Interviewer: The target is MORN repeat-containing protein 2: MNCVFQLFLLFSTEGECSRLASGVIMRSGTGKHTSENGIVYTGEWHEDKMHGTGTLQLPSGALYEGEFKDNMYHGTGTYTFPDGSTYKGHFHKNRLEGEGAFTNMQGLVWTGEFHGKAALGLKMQHNI

The starting minibinder is: MLSEDQKEKIHFLLLLVDMHPDDRLKKRQYNGGGSEYTEEEREEDKEFFKEIFEAIQEILNEN

Co-folded model of the target and the binder:
């Protein structure tokens, strides 16, 4: 079934929903949410959590496209920074983790192992 | 003088600093956090920025 909820000028949500035996309605399936603080999510939901494939637009201008689990970046994804540079690789609980590539604004690429606490063993490989 | 590789590594580390406020905003929107910093969040921020500083220092010491 589909849900539409919109509170003008504050936030909105629309998309597929499911009803629990208790009568509680949750976002489940594909949907869009525009928050009051300016976050826009379009993608898959599971029991009111961002889960599966989706796109998150942040008010800073940053954009994440990829996999989510329990409202967090998880799995494979691409994070576009506000200046247009990108990281493409793996995420675990919102953090850059594992093999990936950083592409700067000029299109130059650094590859290697990324760590969620970037200082601990960050290695980048210049490919010109 | 820093090499182009060193400059881009520092640029990337500074982009992670800019990513941090967005992560806090997302957490509060979707995970039910309050508007004020907790002590745990303050400690996480201190550790995060210390790691960024140490990574920048390591890059600078490569010369």
């Amino acid at each position: 079934m589909n849900c539409v909820f919109q509170l003008f000028l504050l936030f909105s949500t629309e998309g597929e929903c499911s009803r629990l035996a208790s009568g509680v309605i949750m976002r489940s399936g594909t949907g869009k949410h525009t928050s009051e603080n300016g976050i826009v999510y379009t993608g898959e939901w599971h029991e009111d959590k961002m889960h599966g494939t989706g796109t998150l637009q942040l008010p800073s201008g940053a954009l994440y496209e990829g996999e989510f689990k329990d409202n967090m970046y998880h799995g494979t994804g691409t994070y576009t920074f506000p200046d247009g540079s990108t990281y493409k690789g793996h995420f675990h609980k919102n953090r850059l983790e594992g093999e990936g590539a950083f592409t700067n604004m000029q299109g130059l690429v650094w590859t290697g192992e990324f760590h969620g606490k970037a200082a601990l063993g960050l290695k980048m490989q210049h490919n010109i | 003088m820093l090499s182009e590789d060193q400059k881009e590594k520092i640029h990337f580390l500074l982009l992670l600093v800019d990513m941090h406020p967005d992560d806090r905003l997302k957490k509060r929107q979707y995970n039910g956090g309050g508007s004020e910093y907790t002590e745990e969040e303050r400690e996480e921020d201190k550790e995060f920025f210390k790691e960024i500083f140490e990574a920048i220092q390591e890059i600078l010491n490569e010369n």

Designer: All structures and outcomes here are computed, and none is confirmed by experiment.

Interviewer: What is the expected affinity change for L15P/D23K/I52Q?

Designer: A large decrease, with no reliable placement of the binder. L15, in its first helix, originally rests against target F81 and F102, while binder D23 and I52 only graze the target. Proline may disrupt the helix, but the three effects can't be separated.

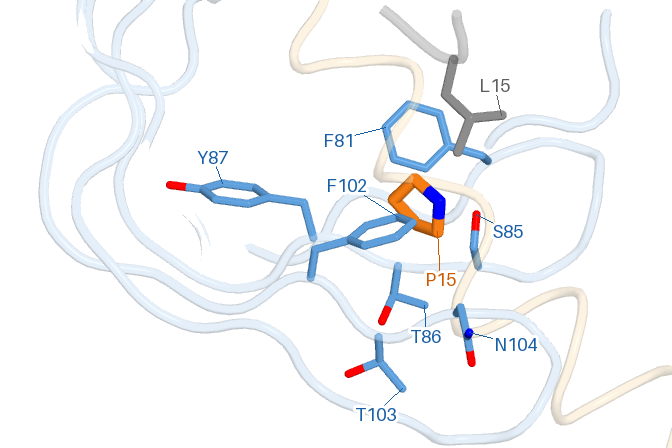
L15P overlaid on the earlier pose near target F81 and F102, with the old side chain gray, the new orange and target residues blue. Each close-up shows one of several predicted models, with close polar atoms joined by dashes; the text goes by what most predictions agree on, which may be fewer bonds.

Interviewer: If the binder carried only L15E, would binding get stronger?

Designer: No, it is predicted to weaken greatly, again without a trustworthy pose. Target F81 and F102 probably need a nonpolar partner, and burying glutamate's charge against them would be costly.

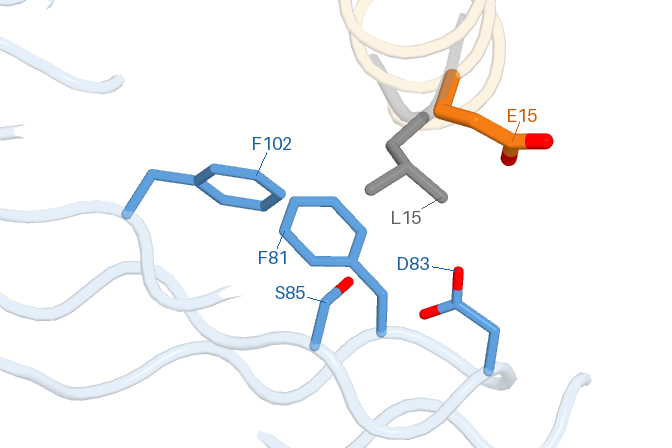
L15E overlaid on the earlier pose near target F81 and F102.

Interviewer: Weaker or stronger with K9H/L16M/Q29M/E51D?

Designer: Weaker, in the prediction. Originally, binder L16 meets target L96, E51 meets target K117, Q29 hydrogen-bonds to target N37, and K9 has no steady partner. Methionine lacks glutamine's hydrogen-bonding amide, but the new pose is too uncertain to explain the drop.

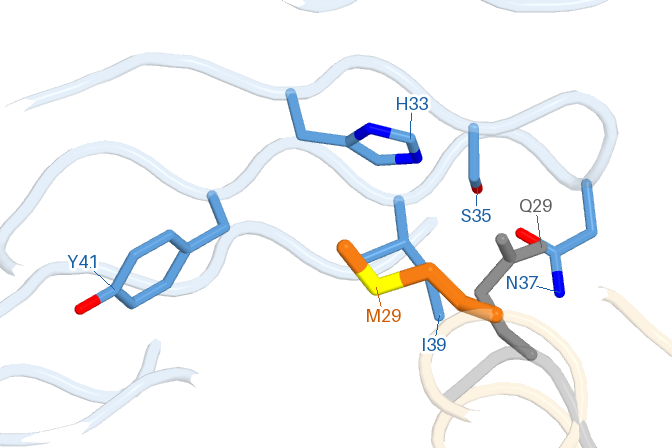
Q29M near target S35, N37 and I39.

Interviewer: Quick check on D23N/L25F/K26S/E51Y: gain, loss, or wash?

Designer: A predicted loss. Binder N23 gains a hydrogen bond to the target's N94 backbone, F25 trades target P59 for N37, and Y51 spreads over target K117 to A119. However, S26 gives up lysine's packing against target L56 and Y73 and its bond to N94, which may outweigh those additions.

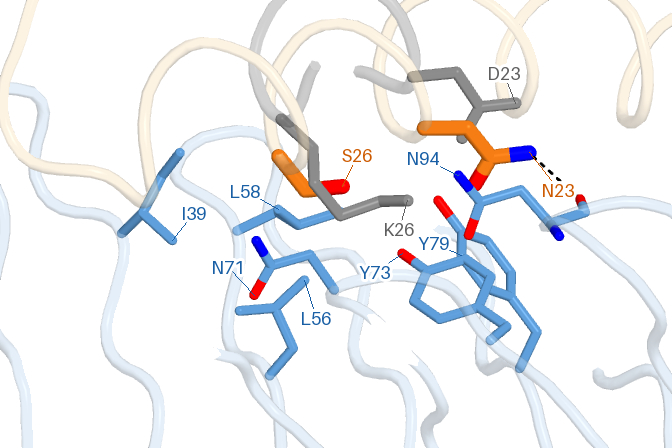
K26S and D23N near target L56, Y73 and N94.

Interviewer: Is binding worse or better with E8F/H11V/L15Y/M19V?

Designer: Far worse, as modelled, with no dependable pose. These first-helix replacements remove the side chains that hydrogen-bond to target N104 and D83, and reshape both that lie against target F81. No single one can be blamed.

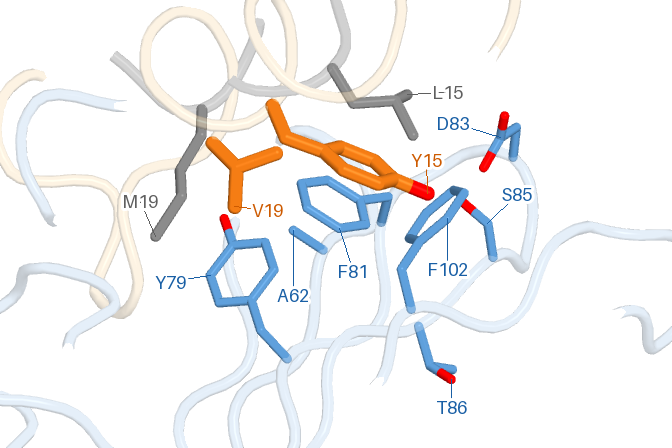
L15Y and M19V overlaid on the earlier pose near target Y79, F81 and F102.

Interviewer: I'm considering ordering E8D. Does it bind better or worse than the best design so far?

Designer: Worse, by prediction. The shorter side chain leaves target N104 and hydrogen-bonds to target W110, while binder D5 loses its own bond to W110. The charge is unchanged, so reach may matter.

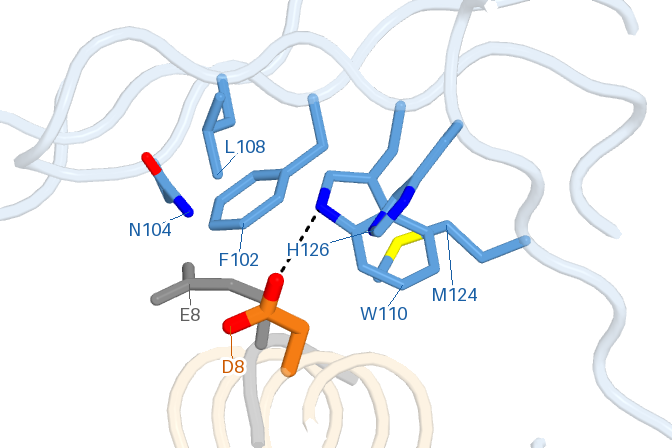
E8D near target N104 and W110.

Interviewer: What affinity change is expected for E8F/D22K/Y30F?

Designer: A decrease, and the binder shifts. Its F8 finds nonpolar partners in target F102, W110 and L122, but K22 loses aspartate's contacts with target L58 and S60. Binder F30 leaves the site around target H33 and W45 for another patch, including F5 and I25.

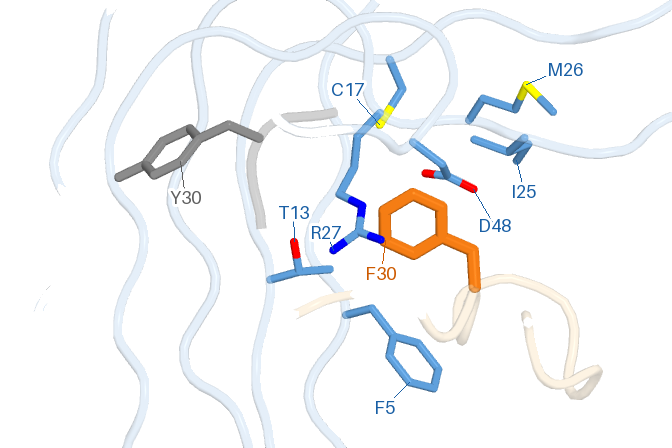
Y30F near target F5, I25 and M26, with the old binder overlaid on the new pose.

Interviewer: Would M19F strengthen binding?

Designer: No, predicted binding weakens. In the middle of the first helix, the ring keeps target Y79 and reaches Y73, N94 and L96, but loses F81. Flexible methionine may fit this aromatic surface more comfortably.

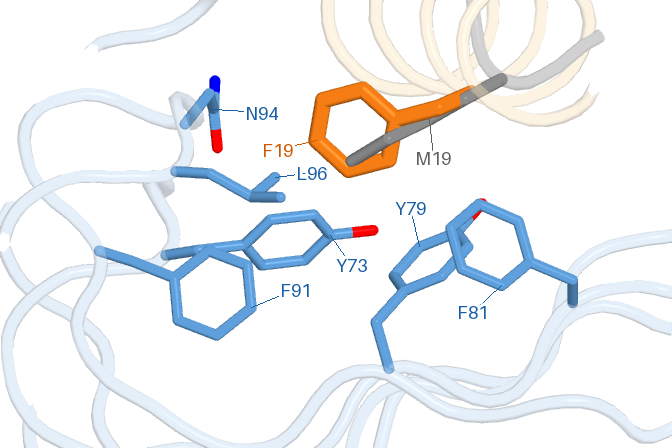
M19F near target Y73, Y79, F81 and L96.

Interviewer: Weaker or stronger with F12W/L13V/E51D?

Designer: Much weaker in the prediction, which yields no credible pose. Binder F12 originally nestles among target L96, F102, F114 and L122, where tryptophan may be too bulky. The other replacements, beside target A118 and K117, could also contribute.

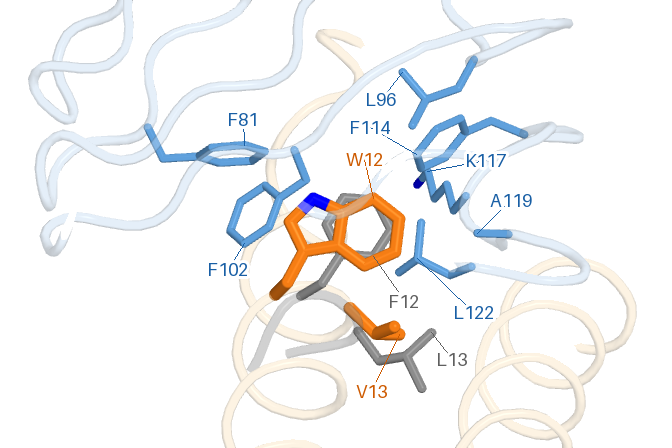
F12W and L13V near target L96, F102, F114 and L122.

Interviewer: Gain, loss, or wash for E8V/D23N/Q29T/I59V?

Designer: A predicted gain, and this displaces the starting sequence as the best design so far. Binder V8 lies against target F102 and W110, plausibly suiting those rings better than a charge does. N23 settles against target N94, T29 retains the hydrogen bond to target N37, and V59 has no lasting contact. The credit belongs to the set.

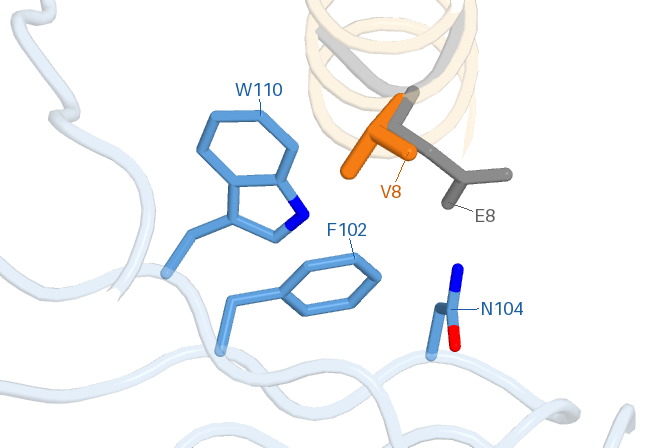
E8V near target F102, N104 and W110.

Interviewer: Is binding worse or better when L16M is added?

Designer: Neither; computed binding is about the same, so leucine stays. Methionine keeps target L96 and adds F81 and K117, while binder N23 loses its contact with target N94. Touching more residues needn't improve a design.

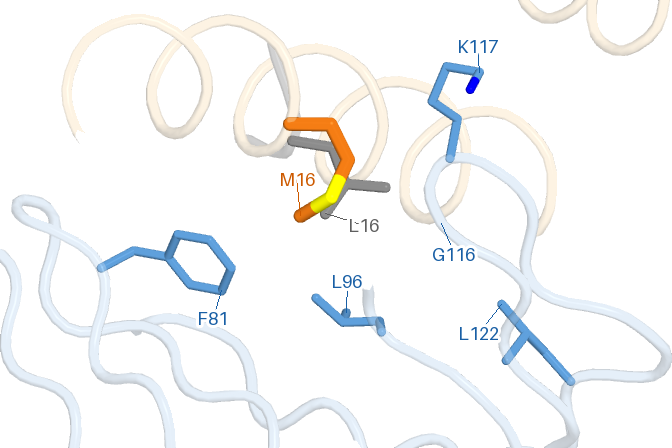
L16M near target F81, L96 and K117.

Interviewer: If I ordered K26V, should I expect better or worse binding?

Designer: Better, as predicted, and it is carried forward. Lysine touches target M50, L56 and Y73 and hydrogen-bonds to N94, whereas valine keeps only L56. The contacts don't explain the gain. Perhaps valine avoids partly burying a charge while offering nonpolar packing that the earlier serine lacks.

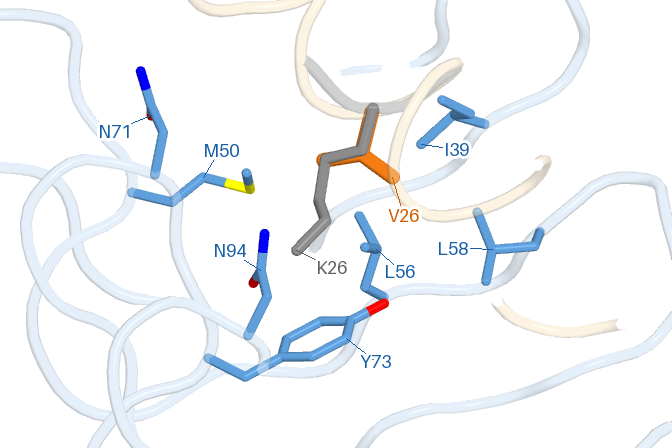
K26V near target M50, L56, Y73 and N94.

Interviewer: What is the expected affinity change for N63Q?

Designer: None to speak of, so it isn't kept. Neither amide engages the target steadily from the binder's tail, although binder N23 gains a hydrogen bond to the target's N94 backbone.

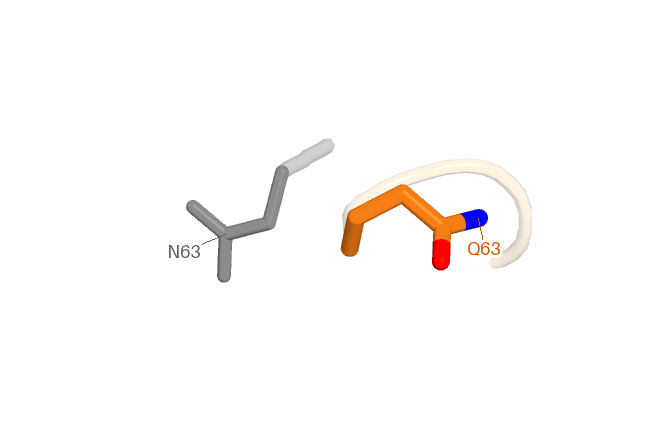
N63Q, with no target residue close enough to draw.

Interviewer: Would the binder hold more tightly with P21A/E36K/F53G?

Designer: Yes, predicted binding strengthens, and all three are kept. They sit in the first helix, the loop and the second helix respectively, without steady target contacts before or after. Elsewhere, binder F12 gains target F81 as M19 loses it, and N23 regains target N94. Removing proline might steady the helix, but the contacts reveal no clear cause.

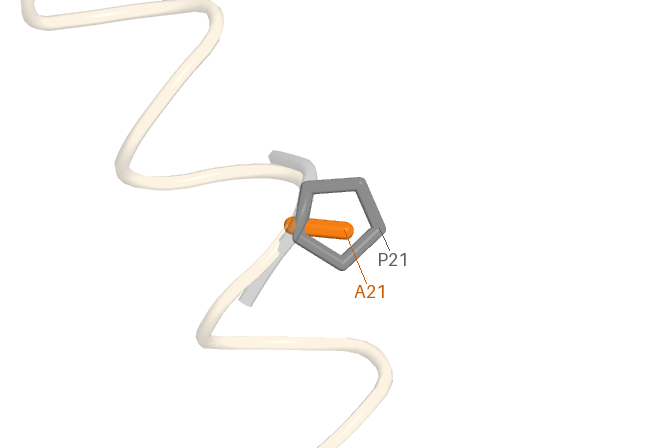
P21A, with no target residue near enough to show.

Interviewer: Weaker or stronger with V8W/N23M/T29K/Y30H?

Designer: Weaker, as modelled. Binder W8 and M23 touch more of the target, but K29 loses the hydrogen bond to target N37. Binder H30 keeps target W45 and M50 yet lacks tyrosine's bonds to target H33 and N71, and binder N31 also loses its bond to N71. Losing this polar network is a plausible cause.

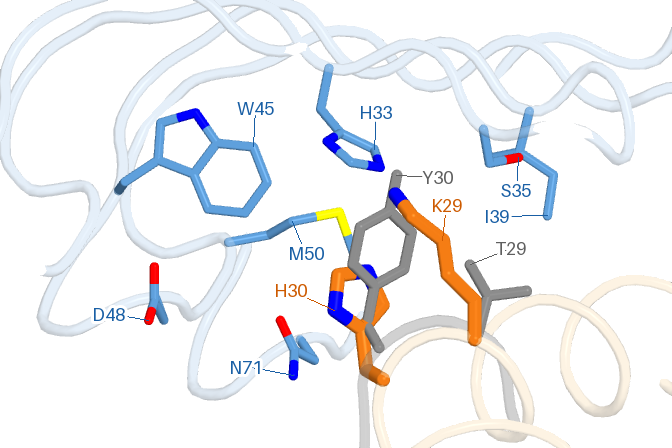
Y30H and T29K near target H33, I39, W45 and N71.

Interviewer: Quick check on D22Y: gain, loss, or wash?

Designer: A large predicted loss. Tyrosine gives up the hydrogen bond to target S60 and reaches target I39, L56, Y73 and N94. The binder shifts, and its K9 loses target L122. The ring probably can't fit without displacing the helix.

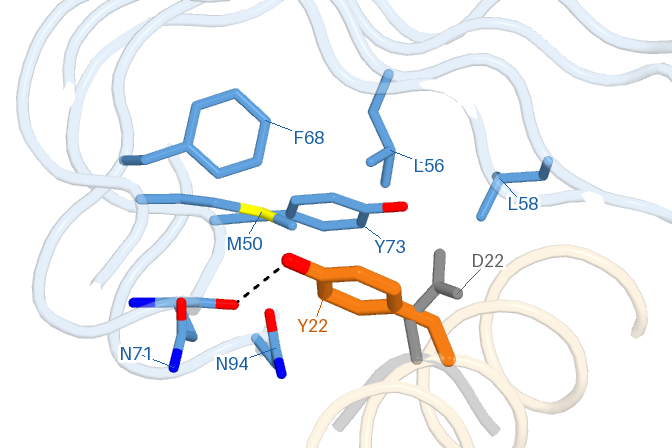
D22Y near target L56, L58 and Y73, with the old binder overlaid on the new pose.

Interviewer: I'm weighing an order for L13N/D22N/F48L. Better or worse than the best design so far?

Designer: Worse; predicted binding drops. Binder N22 keeps target L58 and S60 and adds a hydrogen bond to target Y79, while positions 13 and 48 still only brush the target. Binder F12 loses target L122, but the contacts offer no firm explanation.

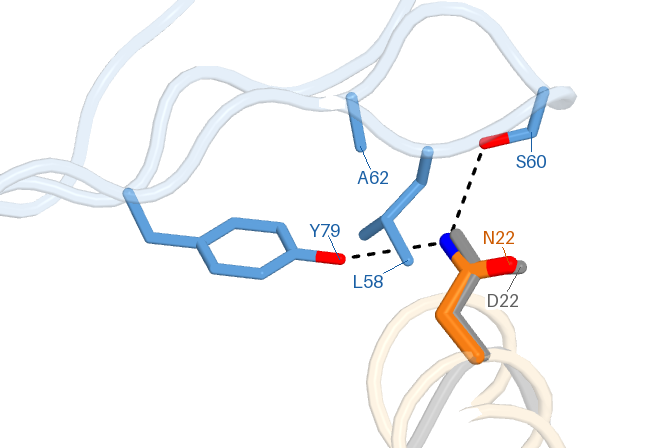
D22N near target L58, S60 and Y79.

Interviewer: Which design is best overall?

Designer: The one carrying E8V/P21A/D23N/K26V/Q29T/E36K/F53G/I59V. It is predicted to bind far better than the start, with a confidently modelled interface.

Its sequence is: MLSEDQKVKIHFLLLLVDMHADNRLVKRTYNGGGSKYTEEEREEDKEFFKEIGEAIQEVLNEN

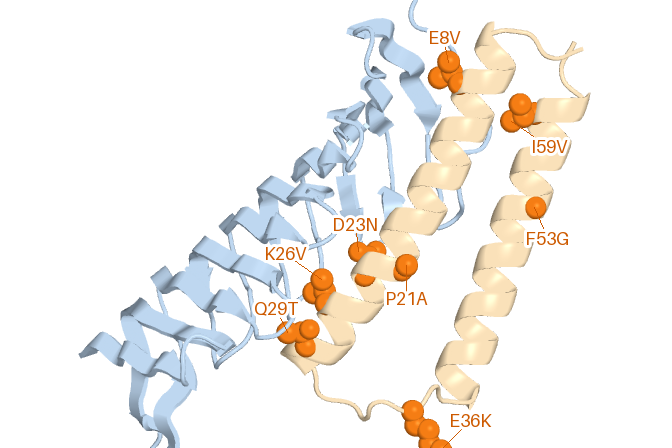
The final complex, with the target pale blue, the binder pale orange and side chains that differ from the start as orange spheres.

Interviewer: What does this target want from a binder?

Designer: The predictions favor a long first helix with a nonpolar face. Binder F12, L15, L16 and M19 cover the patch around target Y79, F81, L96 and F102, with methionine also tolerated at 16. Compact valines fit at 8, against target F102 and W110, and at 26, against target L56, though only K26V shows its benefit in isolation.

They also favor polar partners along and just beyond that helix: binder H11 for target D83, D22 for target S60, T29 for target N37, Y30 for target H33, and N31 for target N71. The Y30 ring also lies against target W45 and M50, and the second helix adds a salt bridge from E51 to target R95.

They disfavor glutamate at binder position 15, aspartate at 8, phenylalanine at 19 and tyrosine at 22. Proline at 15, tryptophan at 12 and replacements of Y30 also look risky, although that evidence comes only from combined changes.